A nanobody at the surface of a BppU domain protein

The starting design is a nanobody that lays one face of its framework, along with its CDR loops, against the target, a BppU N-terminal domain-containing protein. Every structure and binding effect here is a computed estimate, presumably reasonable but never measured.

Target sequence: MNNIRFGGIPYLHLDVYQGHDHVFNIQVEDDSTKEIIRYQEGTLTCKVRRNNPQGGVVLILTPVFNNDTNCVDLLFNSEDTTGVMFSYDNIMEETFYYDIRLDHDEKDEVVCYGDLTMKAGCSQ

Starting nanobody: EVQLVESGGGLVQPGRSLTLSCAASGFTSSFYIVGWYRQAPGKQRELVAAIIGGSTEYADSVKGRFTISRDNAKNSIYLQMNSLRPEDTALYYCAASSASSTRTYWGQGTQVTVSS

The predicted pose of the binder on its target:
Amino acid sequence: MNNIRFGGIPYLHLDVYQGHDHVFNIQVEDDSTKEIIRYQEGTLTCKVRRNNPQGGVVLILTPVFNNDTNCVDLLFNSEDTTGVMFSYDNIMEETFYYDIRLDHDEKDEVVCYGDLTMKAGCSQ
Amino acid sequence: EVQLVESGGGLVQPGRSLTLSCAASGFTSSFYIVGWYRQAPGKQRELVAAIIGGSTEYADSVKGRFTISRDNAKNSIYLQMNSLRPEDTALYYCAASSASSTRTYWGQGTQVTVSS
């Protein structure tokens, strides 16, 4: 599990191959108590953006908190990435930016954020 | 099994309107995220509009012209596209996911062509 933190909010680098299924099990600790944060209430959303963290959204996903593992499960199915074109012809990877947010009552909060390197699938 | 089928695409003149529909079948729970994406030849896929829970989001290029809506009784998702421009020409896909599942379901797409 990746537990890198910046300013109390976990930063996590992800690698994804286009057209492949990927599962990321993300466990978040409270920085002061070191206890695992349980996201049992509310709804999790992941937006993936091109170019910069405020860029155009290319994909929205629904991560789910797993009560058995105390992890946020973020899945990329093959269909989610197969249609994503890279910014330039002939590049074999591109970096995208994502965050995972919890919508709870009237507030949202950032669960984690990071960059995502998407690598080209060679099968057509 | 869940299936999404888009319809309503076609050839239209600039300035005209179209309504896209996305019919969902095999669905056993409410979708939390529903959205429309588009991709023109040689261009990047982009989100056009989404309903995320009770909130809506639009790409800057379509704000004020496009409206996303859903009808839970008909199990359908709509995109009203007004004041169409040639740059709106693309293959439009609907997508949906539930809050209780990590699976996103994708439609096959419907072509919208805006030309004089």

Numbering runs sequentially along each chain, without an antibody scheme. In the binder's framework, Tyr37, Arg45 and Leu47 hydrogen-bond to the target's backbone along Val57 to Ile60, while Trp106 rests against target Leu59 and the helical Glu79 and Asp80. In CDR1, Tyr32 meets target Thr43 and Asp103, and Ile33 covers target Ile60 and Thr62. Glu57 of CDR2 forms a salt bridge with target Lys47. CDR3 hydrogen-bonds to target Thr62 and sets its own Thr102 against target Pro63, Val64 and Leu75.

Each trial changes the binder and is compared with the parent, the best design so far.

True or false: Ile52Tyr with Arg103Thr alters binding very little. Prediction: true. In CDR2, Ile52 only grazes target Thr45, Lys47 and Ile60, whereas tyrosine packs against the last two and hydrogen-bonds to the lysine. Binder position 103 stays peripheral, and binder Arg45 loses its bond to the backbone of target Val58. Gains and losses may cancel, and the parent stays.

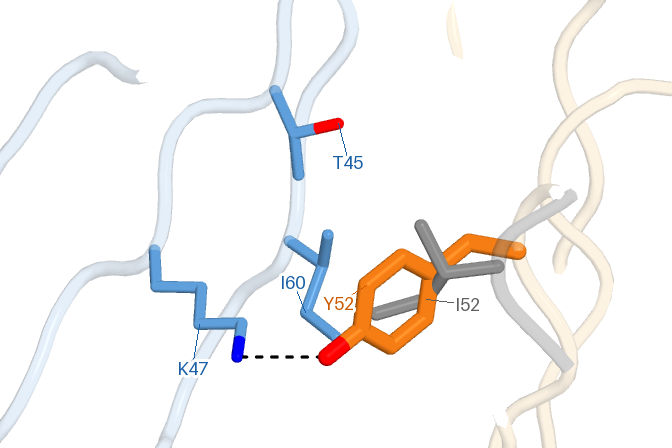
Ile52Tyr beside target Thr45, Lys47 and Ile60, with the old side chain gray, the new one orange and the target's residues blue. Dashes in these pictures mark polar contacts in a single prediction; the text goes by what most predictions agree on, which may be fewer bonds.

Say whether Thr102Pro raises binding. Prediction: it does. Proline keeps this CDR3 position against Val64 and Leu75, hydrophobic residues on the target's strands, and gives up target Pro63. Its nonpolar ring probably suits that patch, and by restricting the backbone it may hold the loop in a useful shape. The Pro102 design becomes the parent.

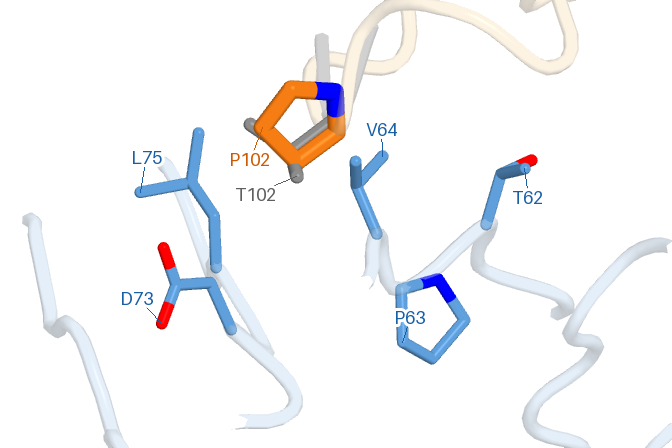
Thr102Pro beside target Pro63, Val64 and Leu75.

Would ordering Ser97Tyr with Thr104Ile give us a better binder than we have now? Prediction: no, a far worse one. In the parent's CDR3, Ser97 hydrogen-bonds to target Thr62, and Thr104 lies loosely by target Leu61 and Asp80. The variant cannot be placed reliably, so its contacts are unknown. A tyrosine ring may be too large for the serine's space, but neither change is tested alone.

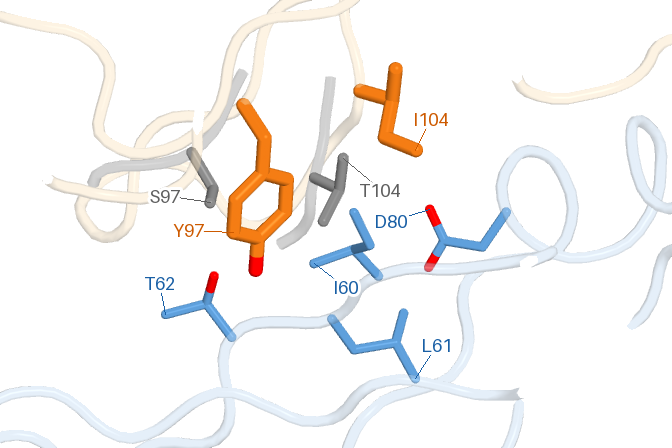
Thr104Ile and Ser97Tyr with target Ile60, Leu61, Thr62 and Asp80.

Can you tell me whether Ser98Thr, Ala99Ser and Arg103Lys together leave binding better, worse or the same? Prediction: about the same. Thr98 makes a backbone hydrogen bond with target Thr62, and Ser99 settles against target Thr43, both firmer contacts than before. Lys103, however, lacks the salt bridge that this parent's arginine makes to target Glu79. The trade appears even, and none of it is kept.

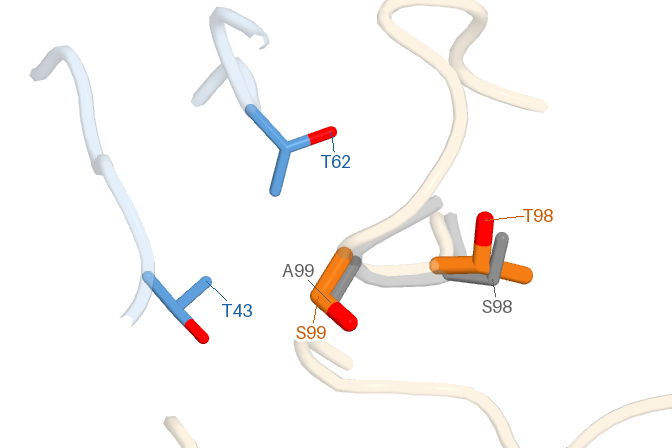
Ala99Ser and Ser98Thr with target Thr43 and Thr62.

How would you categorise Ser97Tyr, Ala99Leu and Ser101Asp together: affinity-enhancing, affinity-reducing or affinity-neutral? Prediction: strongly affinity-reducing. All three small residues sit by target Thr62, and the latter two also skim target Val64. Once they are enlarged, no dependable bound arrangement emerges. Crowding is plausible, and the recurrence of Tyr97 makes it a suspect.

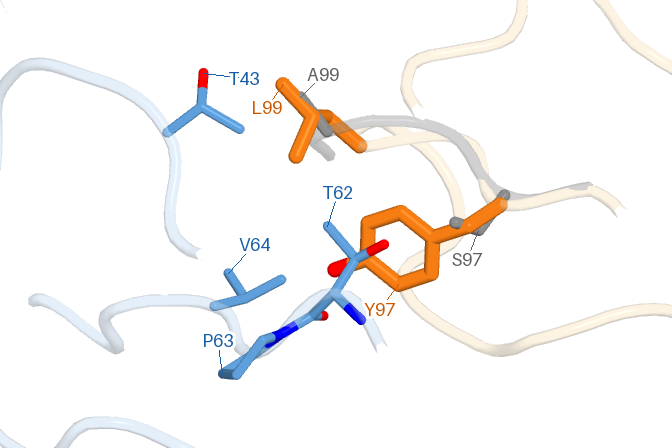
Ala99Leu and Ser97Tyr, laid onto the parent's pose, with target Thr43, Thr62 and Val64.

Do Ile52Met, Ser97Met and Pro102Tyr improve complementarity with the target? Prediction: no, binding worsens greatly. The changes remove both the serine hydroxyl by target Thr62 and the proline ring on target Val64 and Leu75, besides altering a light CDR2 contact. Where the variant sits is uncertain, so blame cannot be apportioned.

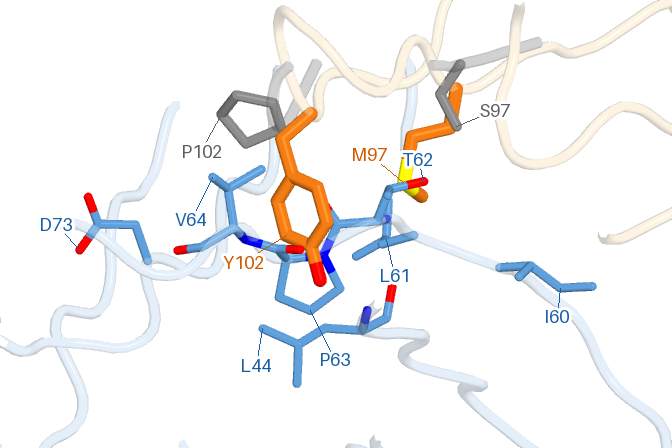
Pro102Tyr and Ser97Met, laid onto the parent's pose, with target Ile60, Thr62 and Val64.

True or false: Ile52Asp with Pro102Trp makes little difference to binding. Prediction: false; binding deteriorates sharply. There is no trustworthy pose to inspect. Tryptophan may overfill the proline's place on target Val64 and Leu75, while aspartate brings a charge near hydrophobic target Ile60. Any attraction to target Lys47 seems insufficient to compensate.

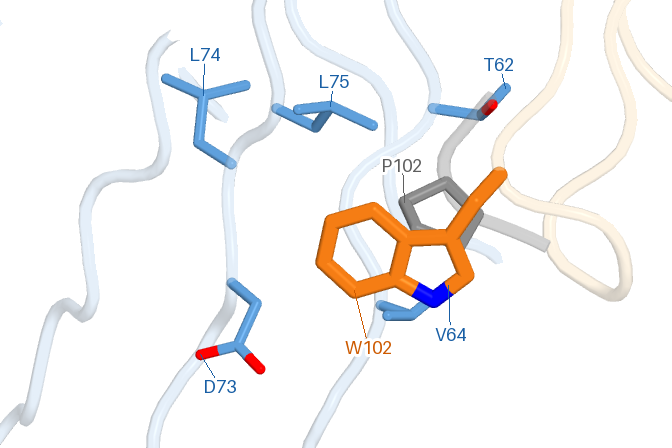
Pro102Trp with target Val64, Asp73 and Leu75.

Say whether Ser98Thr alone raises binding. Prediction: it doesn't; binding is essentially flat. Serine and threonine both make only glancing contact with target Thr62, so the added methyl group apparently finds little to do.

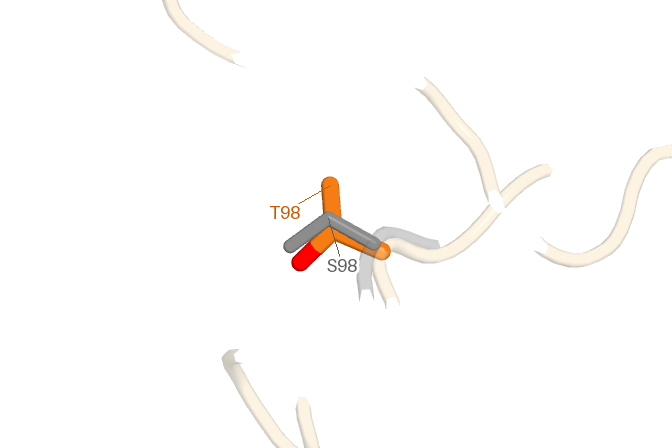
Ser98Thr, with no target residue close enough to be drawn.

Would ordering Ile52Tyr, Ser98Glu and Ser101Asp together give us a better binder? Prediction: no, a worse one. Tyr52 again hydrogen-bonds to target Lys47. But Glu98 loses steady touch with the target, Asp101 remains loosely near target Thr62 and Val64, and binder Gln44 lets go of target Met85. Carboxylates are costly to draw out of water, and these find no positive partner on the target, which may explain the decline.

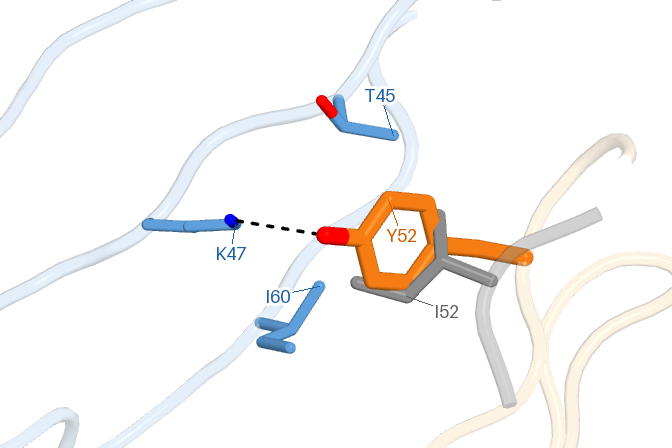
Ile52Tyr with target Thr45, Lys47 and Ile60.

Is the Ala99Ser variant better, worse or the same as the parent at binding? Prediction: much the same. Like alanine, serine merely brushes target Thr43, Thr62 and Val64, and its hydroxyl gains no hydrogen bond to them.

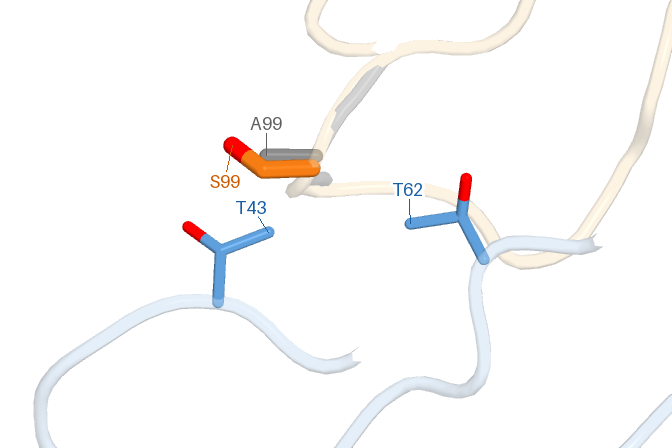
Ala99Ser with target Thr43 and Thr62.

Categorise Pro102Ser: does it enhance affinity, reduce it or leave it alone? Prediction: it reduces affinity. Serine still lies against target Leu75 but no longer against target Val64. A smaller, polar, more flexible residue presumably covers this hydrophobic patch less well.

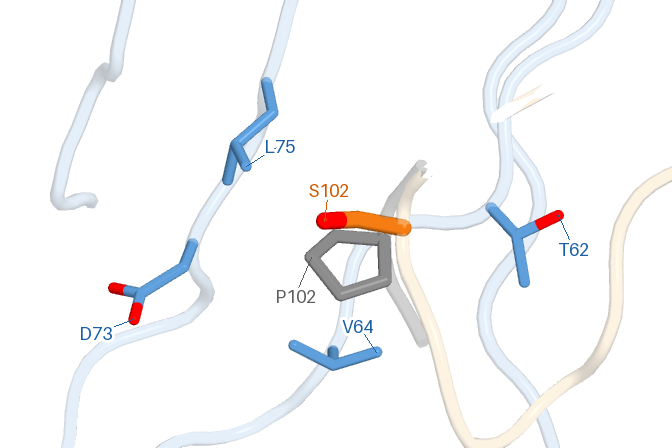
Pro102Ser with target Thr62, Val64 and Leu75.

Does Pro102Lys improve complementarity at the interface? Prediction: no, binding worsens. Lysine reaches target Val64 and Leu75 just as proline does, though binder Gln44 loses its packing against target Met85. The local contacts do not explain the drop. Taken with threonine and serine, it suggests that proline's shape and stiffness matter beyond simply touching the patch.

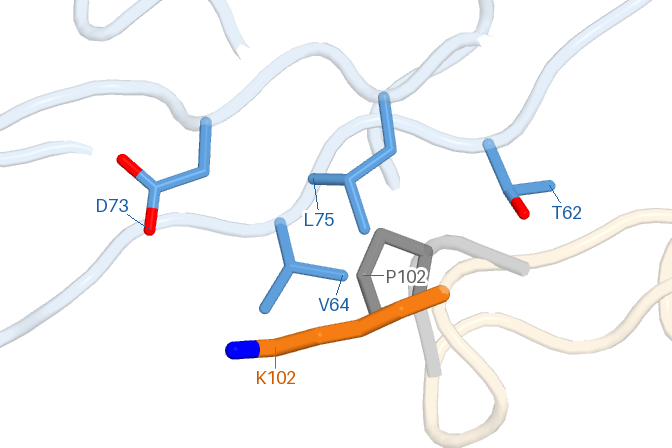
Pro102Lys with target Val64, Asp73 and Leu75.

True or false: Ala50Val, Ile52Arg and Ser98Gly together alter binding very little. Prediction: false; binding deteriorates. Val50 closes up to target Ile60, and Arg52 forms a salt bridge with target Asp103, where the old residues made only faint contacts. Gly98 stays marginal at target Thr62, and binder Gln44 loses packing with target Met85. Glycine may loosen CDR3, or the larger CDR2 residues may carry a hidden cost. Added contacts are no guarantee of progress.

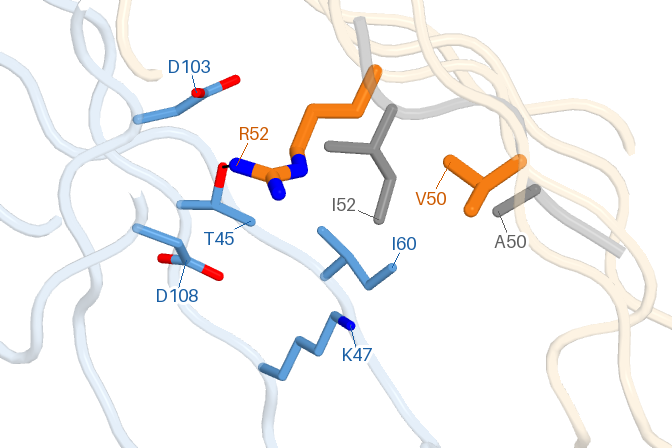
Ile52Arg and Ala50Val with target Thr45, Ile60 and Asp103.

Say whether Tyr32Asn with Pro102Phe raises binding. Prediction: it doesn't; it lowers it severely. Asparagine removes the CDR1 ring that rests on target Thr43, and phenylalanine replaces the proline at target Val64 and Leu75. No reliable placement results. The same is true of the other variants with an aromatic residue at binder position 102, though each carries further changes.

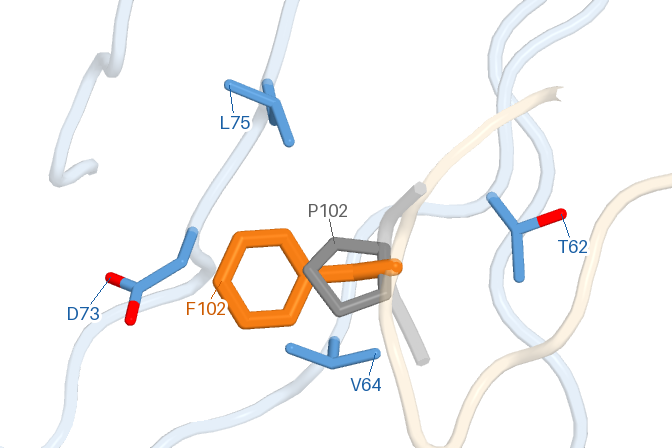
Pro102Phe with target Thr62, Val64 and Leu75.

Would ordering Ile52Val with Thr104Ile give us a better binder? Prediction: no, a roughly equivalent one. Light contacts become closer ones, Val52 with target Thr45 and Ile104 with target Leu61 and Asp80, while binder Gln44 loses its bond to the backbone of target Met85. Since Ile104 is tolerated here, Tyr97 looks the likelier cause of trouble in their earlier pairing. The parent still carries only Thr102Pro.

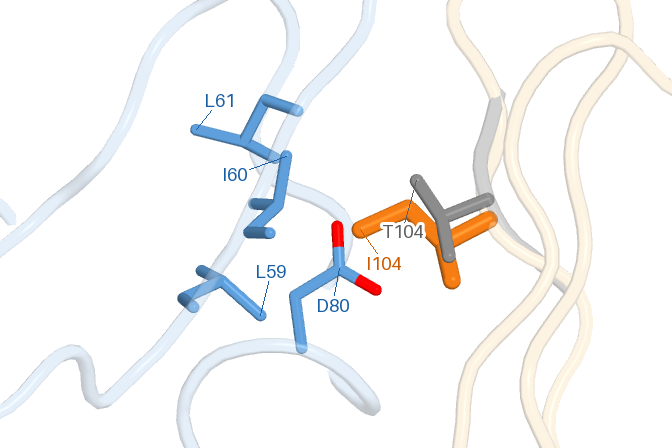
Thr104Ile with target Leu59, Ile60, Leu61 and Asp80.

Can you tell me whether Ser97Gly, Ala99Ser and Arg103Lys together leave binding better, worse or the same? Prediction: better. Gly97 gives up the hydrogen bond to target Thr62, Lys103 gives up the salt bridge to target Glu79, and binder Leu47 loses its backbone bond with target Val57. In return, the binder packs Ser99 against target Thr43, Tyr32 against target Thr45 and Ile52 against target Ile60.

Ala99Ser and Arg103Lys bring no gain alongside Ser98Thr, which points toward glycine, alone or in concert with them. Perhaps removing that side chain lets the loops settle onto the target's strands. All three changes pass into the new parent.

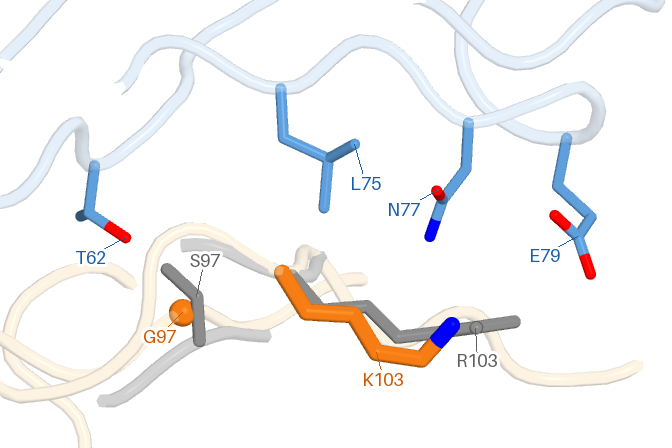
Arg103Lys and Ser97Gly with target Thr62, Leu75, Asn77 and Glu79.

How would you categorise Gly54Ser, Ser98Thr and Ser100Asp together: affinity-enhancing, affinity-reducing or affinity-neutral? Prediction: about affinity-neutral. Before and after, binder position 54 has no lasting target contact, 98 makes a backbone hydrogen bond with target Thr62, and 100 just skirts target Val64. The bond between binder Leu47 and target Val57 returns without evident benefit, and the parent stays.

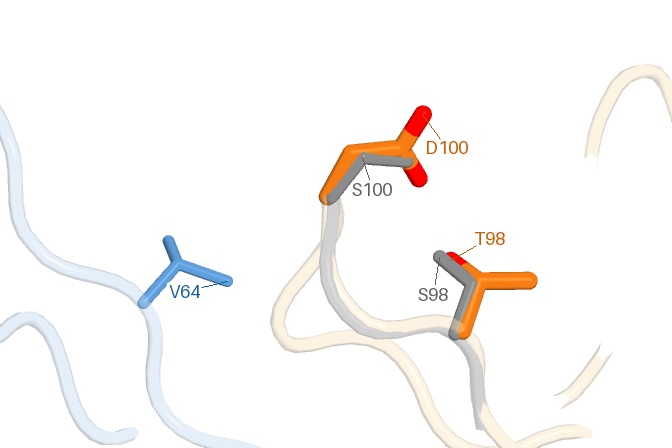
Ser98Thr and Ser100Asp with target Val64.

Do Pro102Val, Lys103Trp and Thr104Leu improve complementarity? Prediction: no, binding worsens greatly. In the parent, Pro102 sits on target Val64 and Leu75, while the next two residues lie lightly by target Asn77 and its surroundings. The more hydrophobic variant finds no convincing pose. Losing proline's constraint while adding bulk next door may distort the loop.

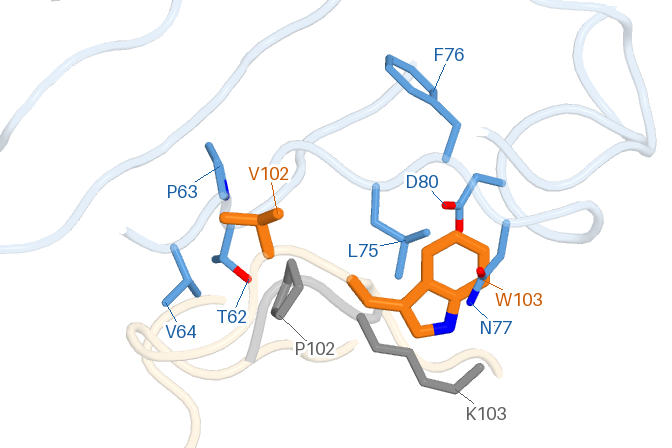
Pro102Val and Lys103Trp, laid onto the parent's pose, with target Val64, Leu75 and Asn77.

True or false: Ile33Val with Ser100Asp alters binding very little. Prediction: false; binding improves. Valine, one carbon smaller, keeps isoleucine's packing against target Ile60 and Thr62, and Asp100, like serine, hardly reaches target Val64. Elsewhere, binder Gln44 gains a hydrogen bond to target Ser87, binder Leu47 regains its bond with target Val57, and binder Arg45 loses packing against target Gly83. Asp100 also appears in a neutral combination, so an easier fit for valine is a reasonable guess, but the contacts do not settle it. Both changes are kept.

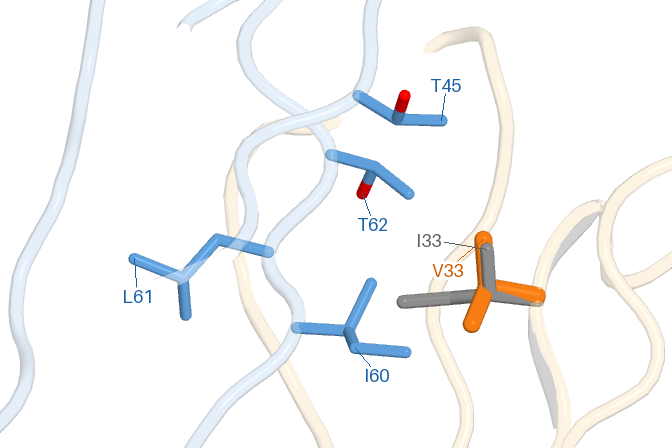
Ile33Val with target Thr45, Ile60, Leu61 and Thr62.

That variant is the best design overall, carrying Ile33Val, Ser97Gly, Ala99Ser, Ser100Asp, Thr102Pro and Arg103Lys. It is predicted to bind far better than the start, and its interface is modelled with confidence.

Final nanobody: EVQLVESGGGLVQPGRSLTLSCAASGFTSSFYVVGWYRQAPGKQRELVAAIIGGSTEYADSVKGRFTISRDNAKNSIYLQMNSLRPEDTALYYCAAGSSDSPKTYWGQGTQVTVSS

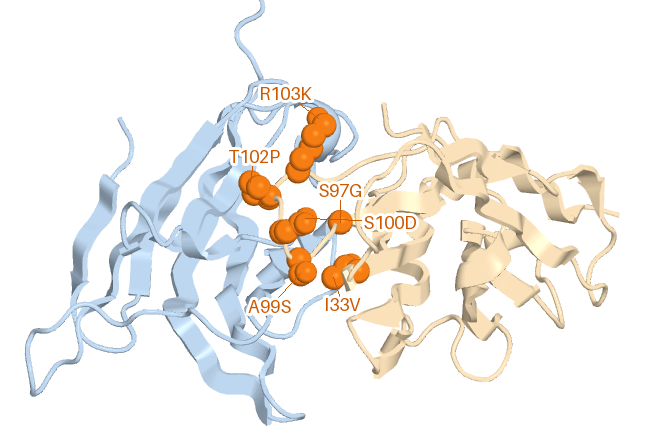
The whole final complex, target pale blue and binder pale orange, with side chains that differ from the start as orange spheres.

What, then, does this target want? The predictions favor a framework that lies along target Val57 to Ile60 and reaches target Asp80, using the binder's aromatic Tyr37 and Trp106, aliphatic Leu47 and hydrogen-bonding Arg45. Binder Gln39 and Gln44 bond to nearby target loops, and binder Glu57 pairs with target Lys47. These binder positions are never varied, so their importance is inferred from contacts alone.

In the binder's loops, the clearest preference is for proline at 102, against target Val64 and Leu75. The favored combination also has tyrosine at 32 over target Thr43 and Thr45, a compact hydrophobic residue at 33 on target Ile60 and Thr62, and glycine at 97. Small residues at 98, 99 and 101 accompany backbone hydrogen bonding with target Thr62 and packing against target Thr43. Binder positions 52, 54, 100, 103 and 104 tolerate some variation.

The predictions argue against replacing Pro102 and, less certainly because the changes come in groups, against bulk at 97 or paired acidic residues at 98 and 101. They favor a compact, close-fitting CDR3 over larger side chains, and an extra salt bridge or hydrogen bond does not by itself promise stronger predicted binding.